Biochemist: The target is a ParB/Sulfiredoxin domain-containing protein from Streptosporangiaceae.

Target sequence: MNRGGGWVNADATAALGGQDHARAAEVEWFQMLAWRWNVSQAKQITAGRTPNGVITTAEWRGMLRMVVIDEIHAESVDLSEPLIAVPVPSGGPLIIDGWHRLHKALSSETETLRAHLLSVDEELTCRMFGGEKGHGWR

Starting minibinder: DSSILEKIFDLIMKIMREQGGDREKVKEIAEKAANELLKKYGYDDYEIYVYYEPQKNNIYTLVFELRKKQ

The predicted pose of the binder on its target:
């Protein structure tokens, strides 16, 4: 049964119908608009590293509207675990992992979070599509 | 690799960073911005639809679907 009792009708252009659940389940990915990143790979790249950046949480309040999160899960996340963000052309960084931590931080008025800011080369390595890697779509 | 999609991305990100507001209108705002830029740059045969797409951790984010008008 679809969530909320409604029928999801949004995937007509790219999909031959409901066929990519298994592919989505193989890696953790994050997509924003026309760009998608492999979060599993980003986590591998940053494993064991010291965070190299800081996210000012209040600056992200507007961006949270583009992301719907599980608020119950957000209560249990560890704010000391660094976020992961990538550079994007117009105003990086963009958070690709840690949106629940951002939500919790804003709710508790935590001003900053530590982050791994990927380099341009690392972002391109993790990018699954977007820009020169093709058009981003569902 | 399309500069129009980069322009659209840039515009939507700026709008969302600068404004608080109603989540219910986020899709409408993004679609309007995207389609106005498509029209401005001569891509009148195309439309962009915006919707939330689920991800592994019960996060939904905005994604684009591009359609050619008939």
């Amino acid at each position: 049964m679809n969530r909320g009792g409604g029928w999801v009708n949004a995937d007509a252009t790219a999909a031959l119908g409901g066929q990519d659940h298994a592919r989505a389940a193989e890696v953790e990915w994050f997509q924003m608009l026309a760009w998608r990143w492999n979060v599993s790979q980003a986590k591998q790249i940053t494993a064991g590293r010291t965070p190299n950046g800081v996210i000012t949480t209040a600056e992200w309040r507007g961006m949270l509207r583009m992301v719907v999160i599980d608020e119950i899960h957000a209560e249990s996340v560890d704010l000391s675990e660094p976020l992961i963000a990538v550079p994007v052309p117009s105003g990086g960084p963009l958070i690709i992992d840690g949106w629940h931590r951002l939500h919790k931080a804003l709710s508790s008025e935590t001003e900053t979070l530590r982050a791994h800011l990927l380099s341009v080369d690392e972002e391109l390595t993790c990018r699954m599509f977007g820009g020169e890697k093709g058009h981003g779509w569902r | 690799d399309s500069s129009i999609l980069e322009k659209i991305f840039d515009l939507i990100m700026k709008i969302m960073r600068e404004q608080g507001g109603d989540r219910e209108k986020v899709k409408e705002i993004a679609e309007k911005a995207a389609n106005e830029l498509l029209k401005k740059y001569g891509y009148d045969d195309y439309e962009i639809y915006v919707y939330y797409e689920p991800q592994k951790n019960n996060i939904y984010t905005l994604v684009f679907e591009l359609r050619k008008k008939q």

Structural biologist: All structures and binding effects here are computed, not measured.

Biochemist: What's the binding verdict on Asn58His/Phe64Leu in the binder?

Structural biologist: Favorable: stronger predicted binding. Both lie on the second strand. Asn58 only grazes the target, whereas His58 hydrogen-bonds through its backbone to target Asp70 and His100. Leu64 keeps target Leu33, trading Ala34 and a backbone bond to Arg138 for Trp137. Either replacement could be responsible, and this mutant becomes the incumbent.

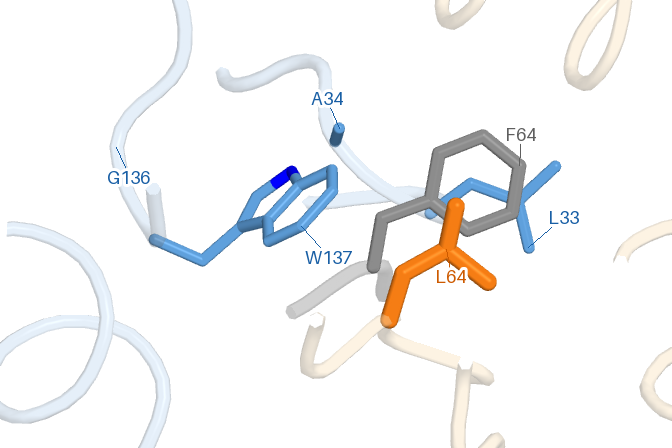
Phe64Leu near target Leu33, Ala34 and Trp137, with the old side chain gray, the new one orange and target residues blue. These views use one predicted model apiece and draw its polar contacts as dashes; the text goes by what most predictions agree on, which may be fewer bonds.

Biochemist: Does Phe9Asn hurt binding?

Structural biologist: No, it's predicted to help. On the first helix, Phe9 lies against target Leu33, Trp35 and Val88. Asn9 keeps Leu33 and hydrogen-bonds to the target's Ala34 backbone. The pose shifts, and binder Glu6 gains hydrogen bonds to target Trp35 and Gly131. A smaller polar residue apparently allows a better fit, and it carries forward.

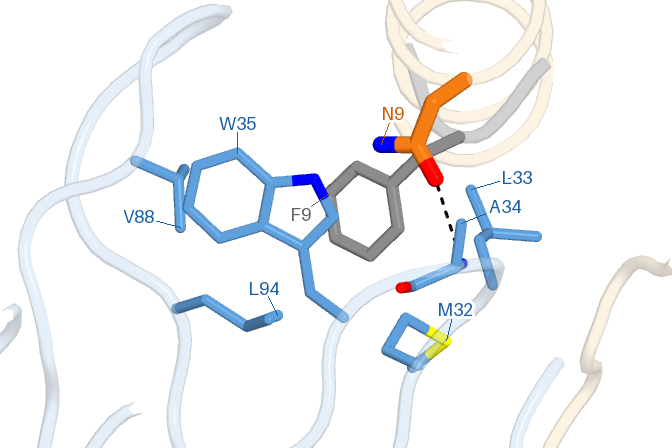
Phe9Asn near target Leu33, Ala34, Trp35 and Val88.

Biochemist: I'm considering ordering Ile12Val/Asp45Glu. Does it bind better or worse than the incumbent?

Structural biologist: Worse; predicted binding drops. Position 12, on the first helix, touches target Leu33 either way, while loop position 45 has no lasting contact. Valine may fill the space less well, but this pair can't establish that.

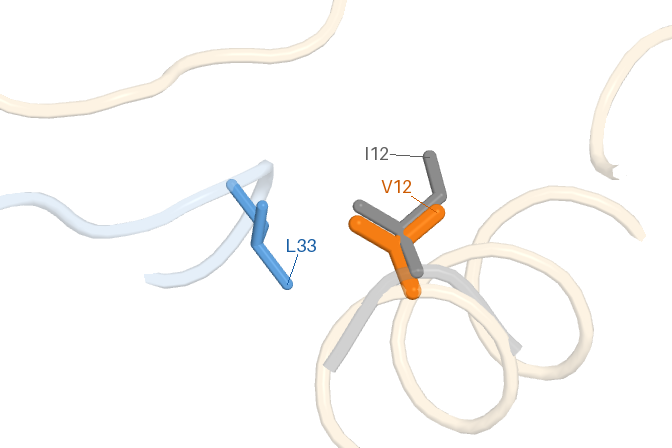
Ile12Val beside target Leu33.

Biochemist: Is Tyr52Trp/Lys56Pro bad news for binding?

Structural biologist: No, good news: predicted binding rises. On the first strand, Trp52 loses tyrosine's hydrogen bond to the target's Met66 backbone but still covers Met66 and Val68. Pro56 exchanges lysine's bond to the target's Ala25 backbone for contact with Glu28 and Trp29. A broader ring or a stiffer loop could explain the gain. Both join the incumbent.

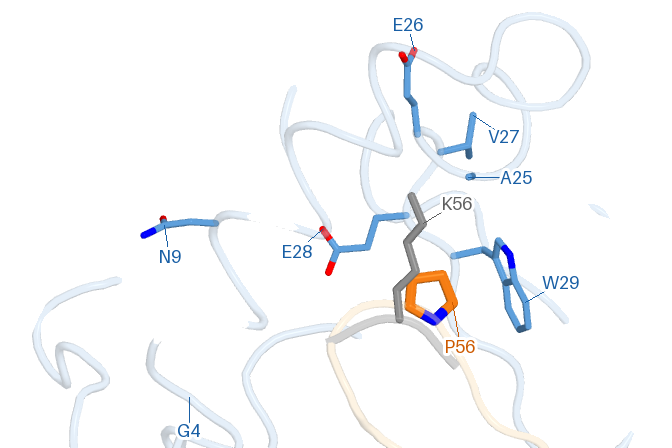
Lys56Pro near target Ala25, Glu28 and Trp29.

Biochemist: Is Tyr60Lys a stronger or weaker binder than the incumbent?

Structural biologist: Neither, it's modelled about on par, so Tyr60 stays. Both residues touch target Val68 and pair with its backbone, suggesting that this strand position doesn't need a ring.

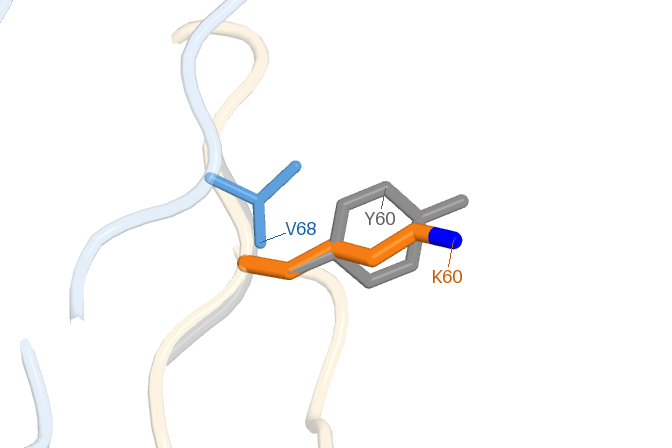
Tyr60Lys beside target Val68.

Biochemist: What's the verdict on Met13Leu/Asn57Ser?

Structural biologist: Unfavorable: weaker computed binding. On the first helix, Met13 meets target Met32, Leu33 and Ser90; leucine meets Trp35 and Met63 instead. Binder Arg17 loses its bonds to the target's Gly91 and Gly92 backbone. In the loop, Ser57 gives up target Glu28 and only brushes His100. Either replacement might be costly.

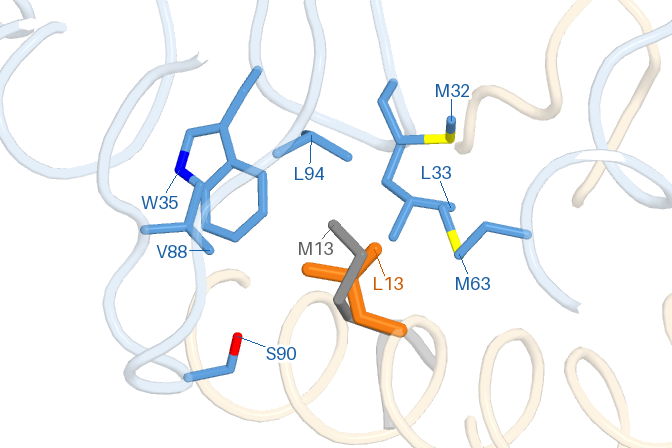
Met13Leu among target Met32, Leu33, Trp35, Met63 and Ser90.

Biochemist: Does Arg23Asn hurt?

Structural biologist: Yes, it's predicted to hurt binding. From the second helix, Arg23 hydrogen-bonds to the target's Arg65 backbone and lies along Arg65, Met66 and Val68. Asparagine merely touches Arg65, probably because it's too short to span that stretch.

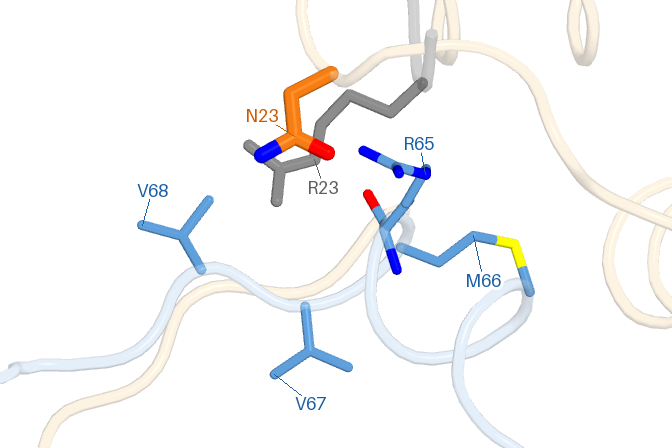
Arg23Asn near target Arg65, Met66 and Val68.

Biochemist: Would Glu31Gln/Gln55Thr bind better or worse than the incumbent?

Structural biologist: Far worse, by prediction. Helix position 31 makes no persistent contact either way. On the first strand, Gln55 runs along target Trp29, Phe30 and Gln31, bonding to the Gln31 backbone; threonine retains only Trp29. Binder Glu6 also loses its hydrogen bonds. Lost reach at 55 is the likelier cause, though it isn't isolated.

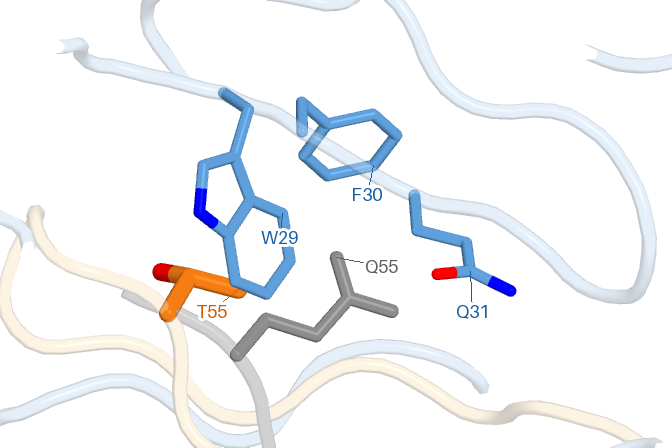
Gln55Thr near target Trp29, Phe30 and Gln31.

Biochemist: Is Glu53Leu bad news?

Structural biologist: No, the prediction is neutral, so Glu53 stays. On the first strand it skims target Trp29 and Arg36. Leucine settles against Trp29, but binder Arg17 loses target Gly91, perhaps offsetting any benefit.

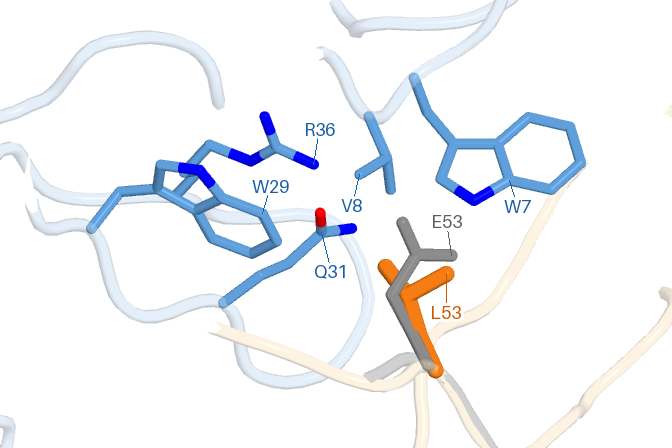
Glu53Leu near target Trp29 and Arg36.

Biochemist: Is Ile12Val alone stronger or weaker than the incumbent?

Structural biologist: Weaker, in the model. Valine still touches target Leu33, but binder Glu6 loses its bonds to target Trp35 and Gly131. Isoleucine's extra carbon may help seat the helix.

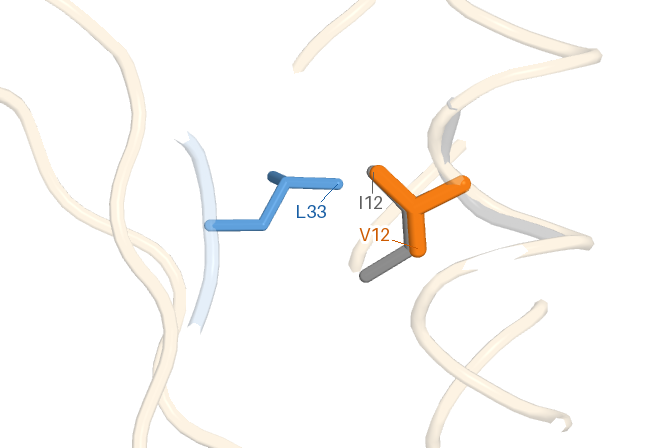
Ile12Val beside target Leu33, with the old binder laid onto the new pose.

Biochemist: And the verdict on Met13Leu by itself?

Structural biologist: Unfavorable: predicted binding weakens. Leucine again leaves target Met32, Leu33 and Ser90 for Trp35 and Met63, and binder Arg17 loses the same bonds. So the loss doesn't require Asn57Ser. Flexible, unbranched methionine seems to fit here better.

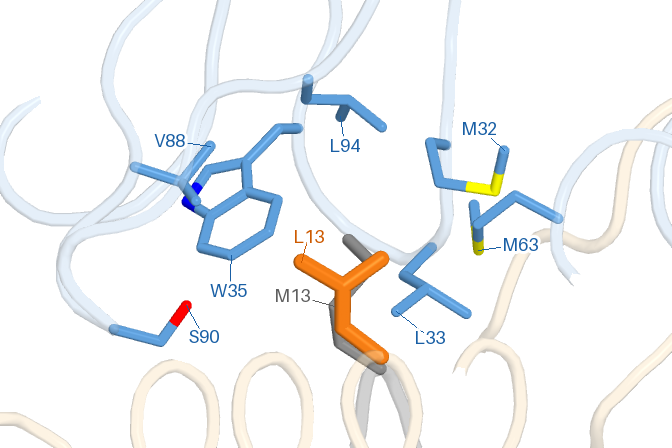
Met13Leu among target Met32, Leu33, Trp35, Met63 and Ser90.

Biochemist: Does Arg23His hurt binding?

Structural biologist: Yes, the predicted loss is large. Histidine bonds to the target's Arg65 and Val67 backbone and keeps Val68, but like asparagine it misses Met66. Binder Met13 and Met16 also lose target Met32. Arginine's length may matter, though the contacts don't fully explain so steep a drop.

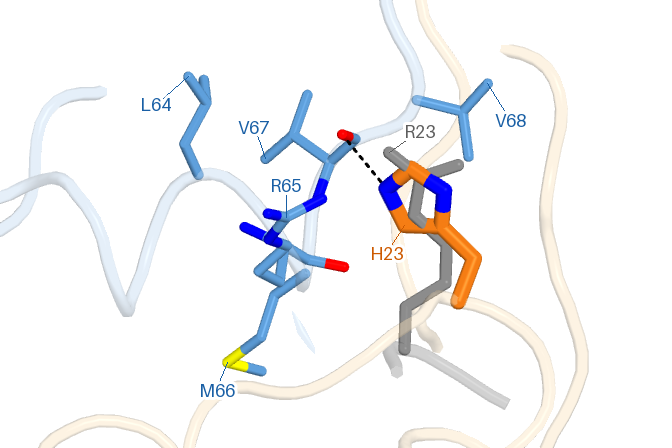
Arg23His near target Arg65, Met66, Val67 and Val68.

Biochemist: If I order Glu6Arg, should I expect better or worse binding?

Structural biologist: Worse; computed binding falls. From the first helix, Glu6 hydrogen-bonds to target Trp35 and the Gly131 backbone. Arginine instead touches target Pro89 and forms a salt bridge with Glu132, while binder Arg17 loses bonds to target Gly92 and Pro93. The new charge pair apparently can't compensate.

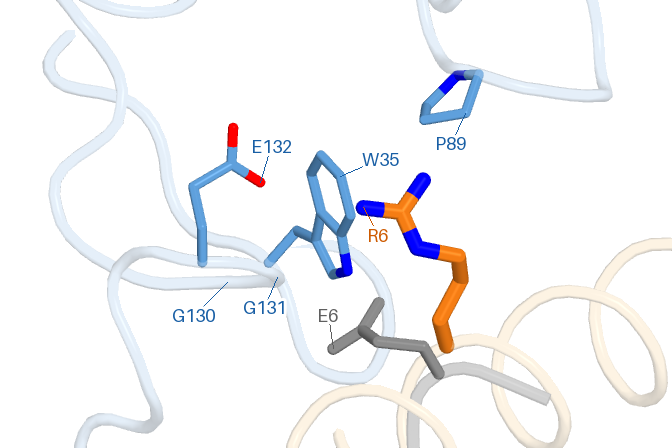
Glu6Arg near target Trp35, Pro89, Gly131 and Glu132.

Biochemist: Is Gln19Phe/Arg23Asn bad news?

Structural biologist: Yes, predicted binding suffers. Loop residue Gln19 has no stable contact, and phenylalanine just grazes target Arg65. Asn23 again forfeits arginine's hydrogen bond and its contact with target Met66 and Val68. That replacement is unfavorable alone, and the added ring doesn't rescue it.

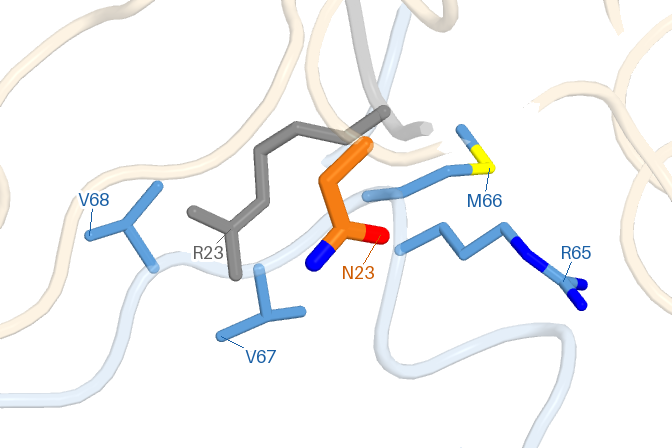
Arg23Asn near target Arg65, Met66 and Val68.

Biochemist: Is Glu53Gln/Asn57Thr stronger or weaker than the incumbent?

Structural biologist: Neither, it's predicted about level, and the incumbent stays. Gln53 rests against target Trp29, and Thr57 preserves asparagine's contact with target Glu28. Both positions seem to allow some variety.

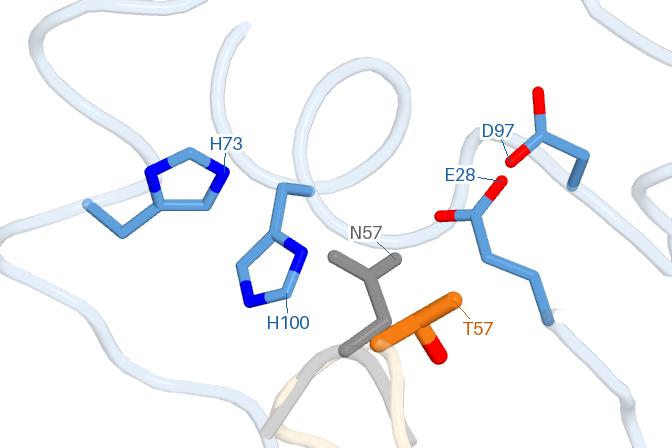
Asn57Thr near target Glu28 and His100.

Biochemist: What's the verdict on Leu64Tyr?

Structural biologist: Unfavorable: weaker modelled binding. Tyrosine keeps leucine's contacts with target Leu33, Ala34 and Trp137, but the backbone pairing with Leu33 disappears, as do binder Glu6's hydrogen bonds. The bulkier ring may push the strand out of position.

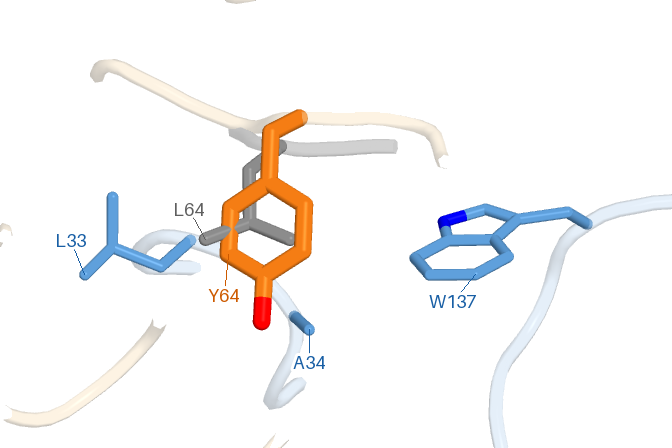
Leu64Tyr near target Leu33, Ala34 and Trp137.

Biochemist: Which design is best overall?

Structural biologist: The incumbent, Phe9Asn/Tyr52Trp/Lys56Pro/Asn58His/Phe64Leu. It's predicted to bind far better than the start, with a confidently modelled interface, although His58's early contacts don't persist.

Final sequence: DSSILEKINDLIMKIMREQGGDREKVKEIAEKAANELLKKYGYDDYEIYVYWEPQPNHIYTLVLELRKKQ

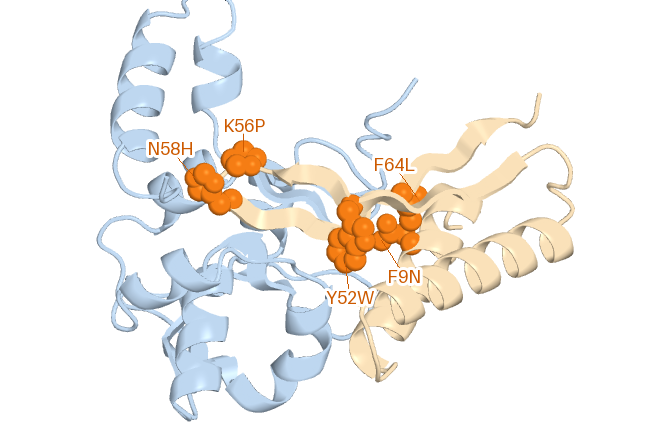
The final complex, target pale blue and binder pale orange, with side chains that differ from the start as orange spheres.

Biochemist: What does this target want from a binder?

Structural biologist: The predictions favor a strand that pairs its backbone with target Val68 through binder position 60, and with target Leu33 through 62 and 64. On the first helix, they favor hydrophobic Ile12 and Met13 against target Leu33, with polar partners around them: Glu6 for target Trp35 and Gly131, small Asn9 for the Ala34 backbone, and Arg17 for the Ser90 to Pro93 loop.

Long side chains appear to suit binder Arg23, along target Arg65 to Val68, and Gln55, along target Trp29 to Gln31. Binder Trp52 and Pro56 are favored as a pair, while 53, 57 and 60 show some tolerance. The predictions argue against shortening 12, 23 or probably 55, branching at 13, reversing the charge at 6, and putting tyrosine at 64.